Student: The target is a bacterial carboxymuconolactone decarboxylase family protein: MMDFTIHTTDTAPQDSRETLAAVVDKFGFVPNVVGVMAESPALLKAYATLSSLFEETSLTPTERNVVILAISATNACSYCVAAHSVGATMQKVPADVIEALRSGRPLSDGKLEALRRLAAAIVETRGYPKDDVVRAFLDAGYSRANLLEVIVGVGMKTLSNYTNHIAETPLDDAFQPARWSEPAET

The starting minibinder is: SSALPDFLKSEQRALFYIYYISYDGDNNDVDEAIEEIKELMEEYPDNEKVYSRAEKLLAKLLKKQ

Predicted structure:
């Protein structure tokens, strides 16, 4: 295991402490990935900023969680799939949507499925999704602005997924009920 | 006894959930948010972290009714 400190407001670099305080004000605790990121004020601030901007998009809570879980499952980030499964449940995302995302199965709602496919394709291809995937996304009723907002989500989750891969971030007690590992190939 | 789902019988998850109740009350259903926060307060009568945060949110939500 890589030896990364999971910072608190008391241990973090000075320039991370204001951001960590805001996280505590928001969630009542510091999620372990945020505590790890705090070693770098630049990384922590980047993640917090992108998270805030992503929440300000016209995507619904369900749609934002579809994007987040599709990206995190495609990147095989066990921490983020677990954490966001809990968050999605609390945001009243339907359980069948969450389970399909965790299992790598298509979503039954066609509009949400077009969104899932686009988010996953951007990650899988490193930004070169096939034309038919982009076309299906637009035909489902999403705008070009929404496409660019999915890219904000990719950036945001790349920051956290890669942090967790490198730091081997331990899963918080809060997220244990939603533990996840990448589905095995059959 | 408690009506709260087992899922919310963890201090960290309860703290995390208070944020999402607040979001729901601001954007969707204030009455549902009030009922949810009251259930958390009943489960955590002696936990200062949860109760204090829940009580502040309840006061805010009641002003919106």
């Amino acid at each position: 295991m890589m030896d990364f400190t999971i910072h608190t407001t008391d241990t973090a670099p000075q320039d991370s402490r204001e951001t960590l305080a805001a996280v505590v004000d928001k969630f009542g605790f510091v999620p372990n990935v945020v505590g790890v990121m705090a070693e770098s004020p630049a990384l922590l601030k980047a993640y917090a900023t992108l998270s805030s901007l992503f929440e300000e998009t016209s995507l619904t809570p369900t749609e934002r969680n579809v994007v987040i879980l599709a990206i995190s499952a495609t990147n095989a980030c066990s921490y983020c799939v677990a954490a966001h499964s809990v968050g999605a449940t609390m945001q009243k995302v339907p359980a069948d949507v969450i389970e399909a995302l965790r299992s790598g199965r298509p979503l039954s709602d066609g509009k949400l499925e077009a969104l899932r496919r686009l988010a996953a394709a951007i990650v899988e291809t490193r930004g070169y999704p096939k034309d038919d995937v982009v076309r299906a996304f637009l035909d489902a009723g999403y705008s070009r602005a929404n496409l660019l907002e999915v890219i904000v989500g990719v950036g945001m989750k790349t920051l956290s997924n890669y942090t967790n891969h490198i730091a081997e971030t331990p899963l918080d007690d809060a997220f244990q009920p939603a533990r996840w590992s990448e589905p095995a190939e059959t | 006894s408690s009506a709260l789902p087992d899922f919310l019988k963890s201090e960290q998850r309860a703290l995390f959930y208070i944020y999402y109740i607040s979001y729901d009350g601001d954007n969707n259903d204030v009455d549902e948010a009030i009922e949810e926060i009251k259930e958390l307060m009943e489960e955590y009568p002696d936990n200062e972290k949860v109760y204090s945060r829940a009580e502040k949110l309840l006061a805010k939500l009641l002003k919106k009714q």

Tutor: All structures and binding effects here are predicted rather than measured, and could be mistaken.

Student: Would you expect E32→L to loosen this binder's hold on the target?

Tutor: No, the predicted hold is about the same. Binder E32, in helix 2, forms a salt bridge with target K92, which leucine only grazes. Binder D24 and E36 also pair with that lysine, perhaps making one bridge dispensable. The parent keeps E32.

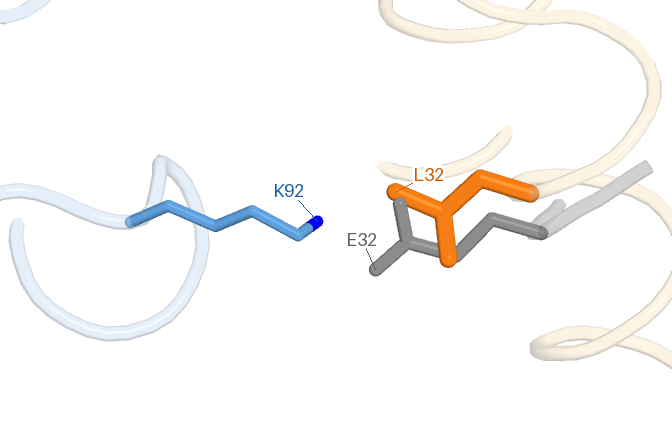
E32→L beside target K92, with the old side chain gray, the new one orange and target residues blue. Only one of the repeated predictions is pictured each time, with dashes for its possible hydrogen bonds; the description keeps to bonds found in a majority of the models.

Student: What verdict would you give Y20→F?

Tutor: Favourable; predicted binding goes up. Both rings, in binder helix 1, rest against target G87, M90 and Q91. The contacts don't explain the gain, though shedding a hydroxyl may make the ring easier to bury. This variant becomes the parent.

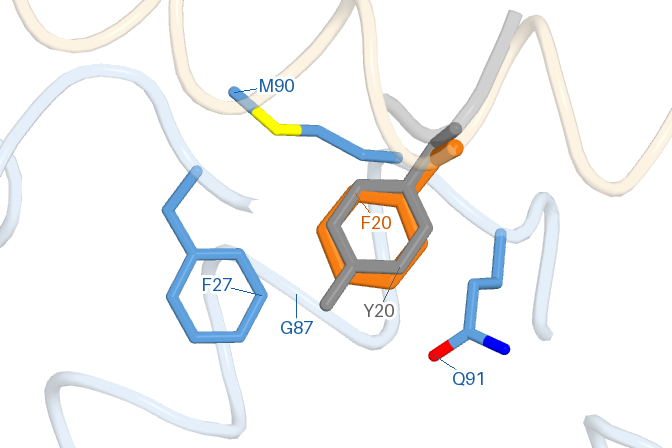
Y20→F with target F27, G87, M90 and Q91.

Student: If F16→I were made, would binding suffer?

Tutor: No, it is predicted to hold roughly steady. Binder F16, in helix 1, sits among target F27, F29, V86, M90 and F175. Isoleucine keeps F29, M90 and F175, apparently enough hydrophobic contact, although binder D24 also loses its bridge to target K92. F16 stays.

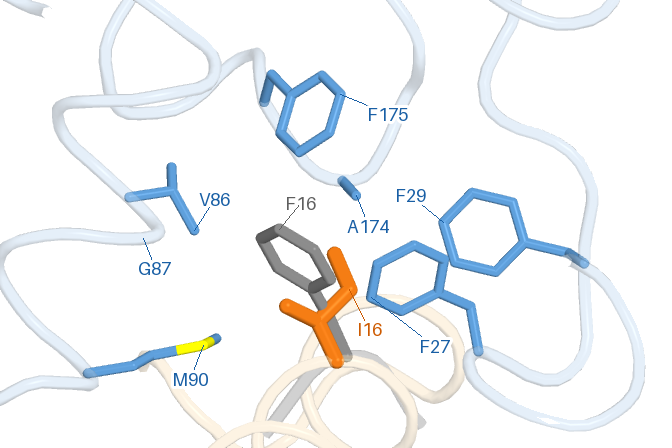
F16→I among target F27, F29, V86, M90 and F175.

Student: Is Q12→L expected to increase affinity?

Tutor: No; a decrease is expected. Both side chains, in binder helix 1, touch target F29 and A174, but only glutamine hydrogen-bonds to the A174 backbone. Losing that bond is the likely cost, so Q12 stays.

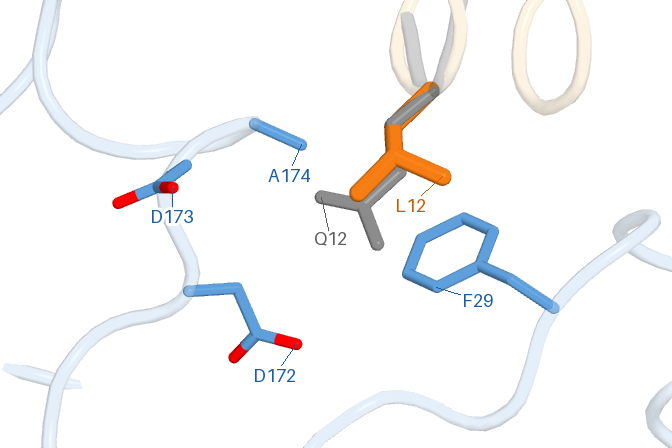
Q12→L near target F29, D173 and A174.

Student: Relative to the parent, is the Y23→D variant a tighter or a looser binder?

Tutor: Much looser, by prediction. Binder Y23, in helix 1, hydrogen-bonds to target R64. Aspartate might seem a natural partner for arginine, but it may be too short to reach. The variant has no reliable modelled pose, so that remains a guess, and Y23 stays.

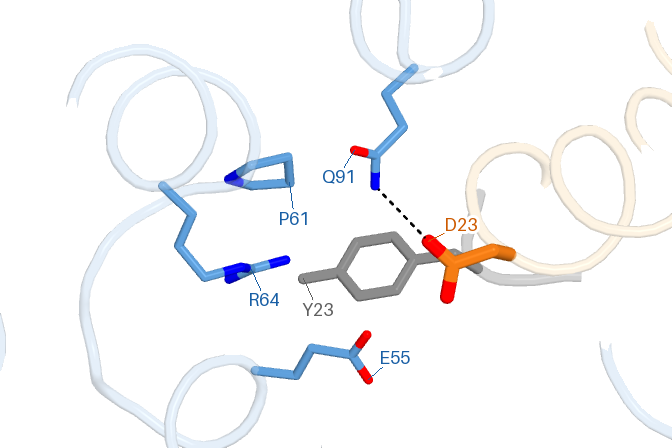
Y23→D near target E55, P61 and R64.

Student: Would you expect F16→A to loosen the hold?

Tutor: Yes, it loosens in the prediction. Of the ring's hydrophobic partners on the target, alanine retains only F29. The binder shifts and gains hydrogen bonds to target D173, which seemingly cannot repay the lost packing. The parent is unchanged.

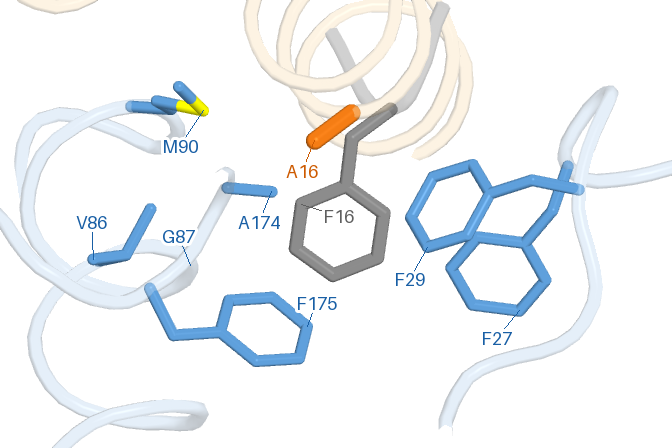
F16→A among target F27, F29, V86, M90 and F175.

Student: What is your verdict on L15→Y?

Tutor: Strongly unfavourable; computed binding drops sharply. Binder L15, in helix 1, lies against G28 in a target loop. A bulky ring may not fit so close to the backbone, but no dependable pose emerges to show it. L15 stays.

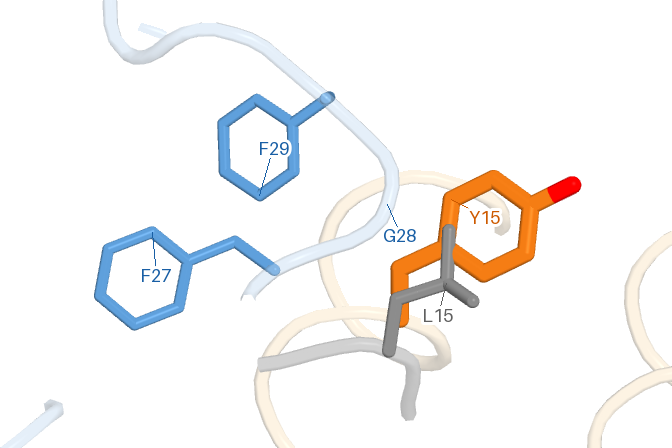
L15→Y beside target F27, G28 and F29.

Student: Would binding suffer with F7→Y?

Tutor: No, it should stay about level in the model. F7, in the binder's opening loop, touches target V86, T89, M90 and P177, while tyrosine makes no lasting contact. New contacts elsewhere may compensate, including a hydrogen bond from binder Q12 to the target's D173 backbone. The parent keeps F7.

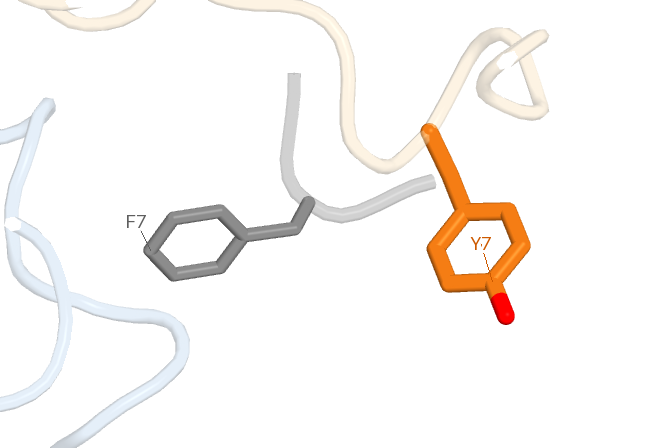
F7→Y, with the old binder overlaid on the new pose and no target residue near enough to draw.

Student: Is F20→V expected to raise affinity?

Tutor: No; a large decrease is expected. Valine still touches target M90 and Q91 but loses G87. Glycine has no side chain, so a large ring probably fills space over it that valine leaves empty. F20 stays.

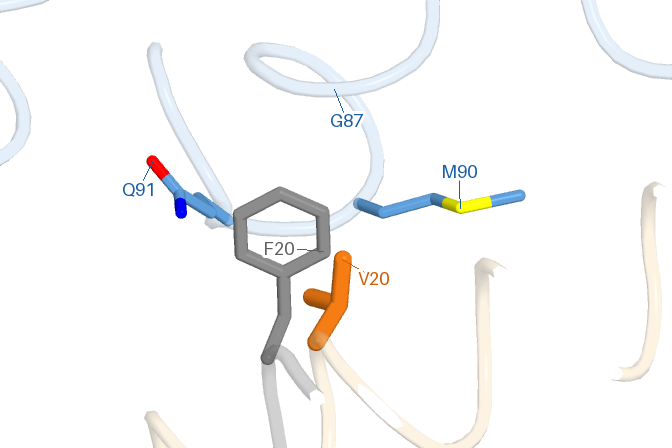
F20→V against target G87, M90 and Q91.

Student: Is the Y17→M variant tighter or looser than the parent?

Tutor: Far looser, as modelled. Either residue, in binder helix 1, touches target M90, but with methionine, binder F7 and R13 lose their contacts with it. The tyrosine ring may organize the packing around M90, and it is retained.

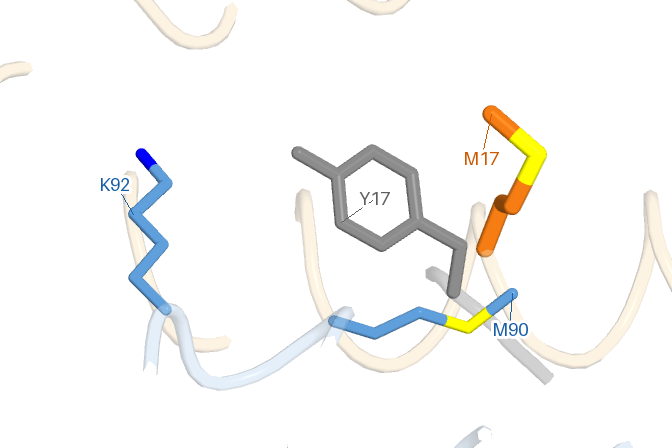
Y17→M near target M90 and K92.

Student: Would you expect R13→A to loosen the hold?

Tutor: No, it is predicted to tighten it greatly. Binder R13, in helix 1, touches target M90, A174 and P177 and hydrogen-bonds to the A174 backbone. Alanine keeps only a packing contact with A174. However, binder Q12 gains a hydrogen bond to the target's D173 backbone, and binder F16 reaches target G87. Removing the long side chain may let the helix seat better, though both gains also appear in variants that don't improve. This becomes the parent.

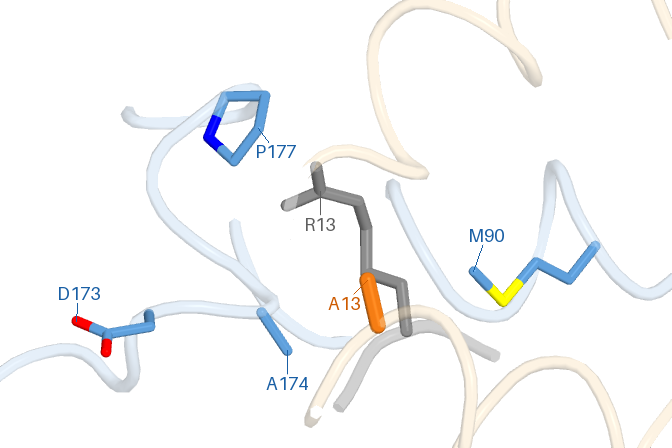
R13→A near target M90, D173, A174 and P177.

Student: How would you judge P5→D?

Tutor: Very unfavourable; predicted binding falls steeply, and no trustworthy pose is found. P5, in the binder's opening loop, has no consistent target contact, so contacts don't explain this. Proline's rigidity may help shape the loop. It stays.

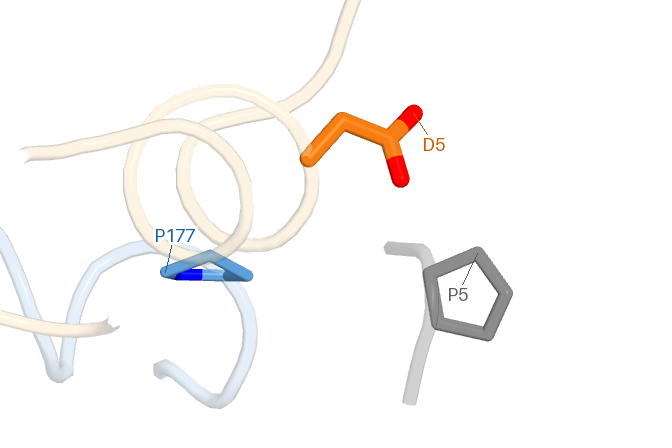
P5→D, overlaid on the parent's pose, near target P177.

Student: If F7→V were made, would binding suffer?

Tutor: No, predicted binding actually improves. In this parent, binder F7 touches target V86, T89, P177 and A178. Valine keeps V86 and T89 and adds M90, while binder K9 and S10 settle against target P177 and D173, respectively. A compact hydrophobic residue may let the loop lie closer. This variant is the new parent.

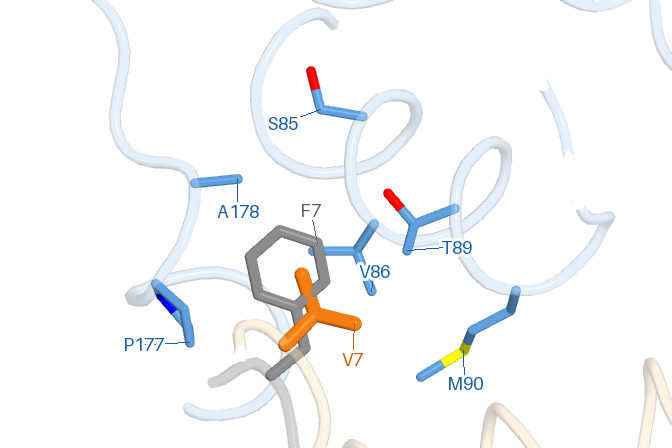
F7→V near target V86, T89, M90, P177 and A178.

Student: Is F16→H expected to increase affinity?

Tutor: No; a decrease is expected. Histidine keeps only target M90, losing F27, F29, V86, G87 and F175. Since isoleucine is tolerated here, the site seems to need hydrophobic bulk more than a ring, and histidine is probably too polar. F16 stays.

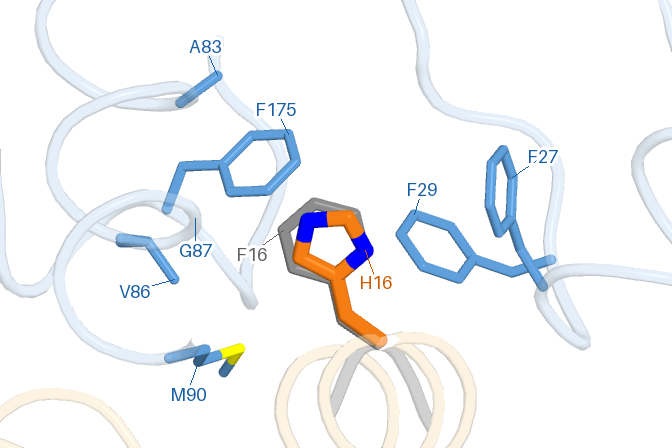
F16→H among target F27, F29, V86, M90 and F175.

Student: Against the parent, is L4→R tighter or looser?

Tutor: Looser, the prediction says. L4, in the binder's opening loop, just brushes target T89 and M90, and arginine finds no stable partner. So small a contact change explains little, though charge may suit that patch poorly. L4 stays.

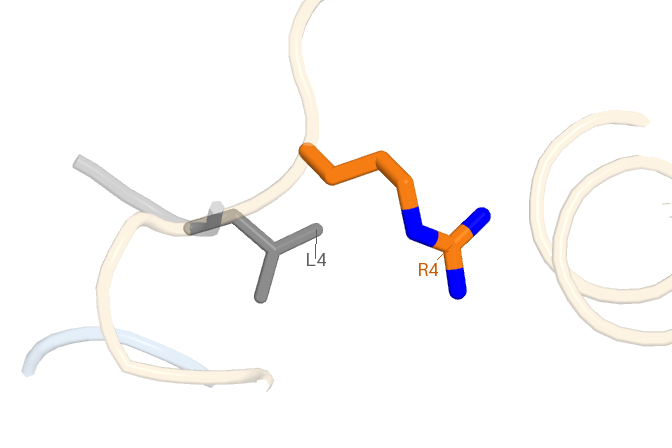
L4→R, with the old binder overlaid on the new pose and no target residue within drawing range.

Student: Would you expect Q12→F to loosen the hold?

Tutor: Yes, the computed hold loosens greatly, with no credible pose. Binder Q12 now hydrogen-bonds to the backbone of both target D173 and A174. Like leucine, phenylalanine cannot make those bonds, and its bulk may add crowding. Q12 stays.

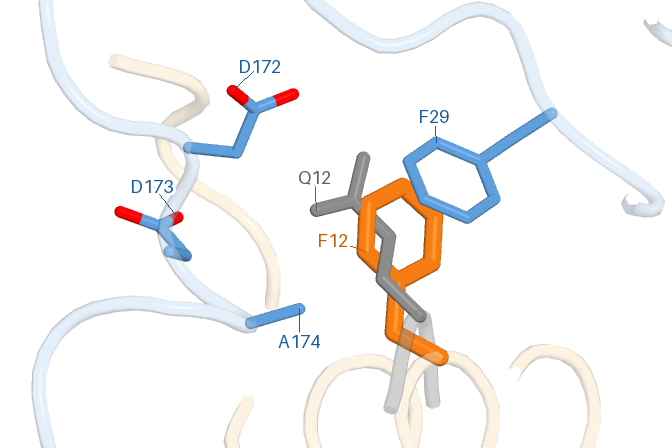
Q12→F near target F29, D173 and A174.

Student: And your verdict on F20→S?

Tutor: Strongly unfavourable; predicted binding goes far down. Small, polar serine touches only target M90, giving up G87 and Q91. Together with the valine result, this suggests the site needs a large nonpolar face. F20 stays.

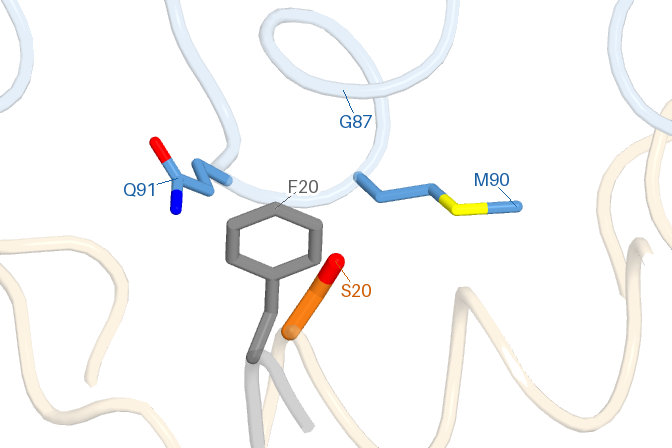
F20→S against target G87, M90 and Q91.

Student: Which design is best overall?

Tutor: The one combining Y20→F, R13→A and F7→V, predicted to bind far better than the start: SSALPDVLKSEQAALFYIYFISYDGDNNDVDEAIEEIKELMEEYPDNEKVYSRAEKLLAKLLKKQ

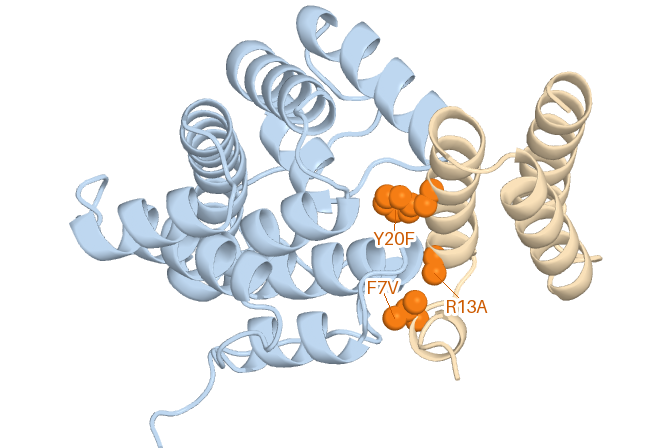
The final complex, with the target pale blue, the binder pale orange and side chains that differ from the start as orange spheres.

Student: What does this target want from a binder?

Tutor: The predictions favor a helix presenting nonpolar side chains to the target surface around F29, G87, M90 and F175. Binder position 16 needs hydrophobic bulk, either phenylalanine or isoleucine. Position 20 does best with phenylalanine, and 17 prefers tyrosine to methionine. Alongside that core, they favor Q12 bonding to the target backbone, Y23 reaching target R64, alanine at 13 and valine at 7. Acidic residues pair with target K92, though the bridge from binder E32 looks dispensable.

They disfavor much smaller residues or histidine in the core, hydrophobic replacements for Q12, tyrosine at 15, aspartate at 23, and charged replacements for L4 or P5, even though those two hardly meet the target.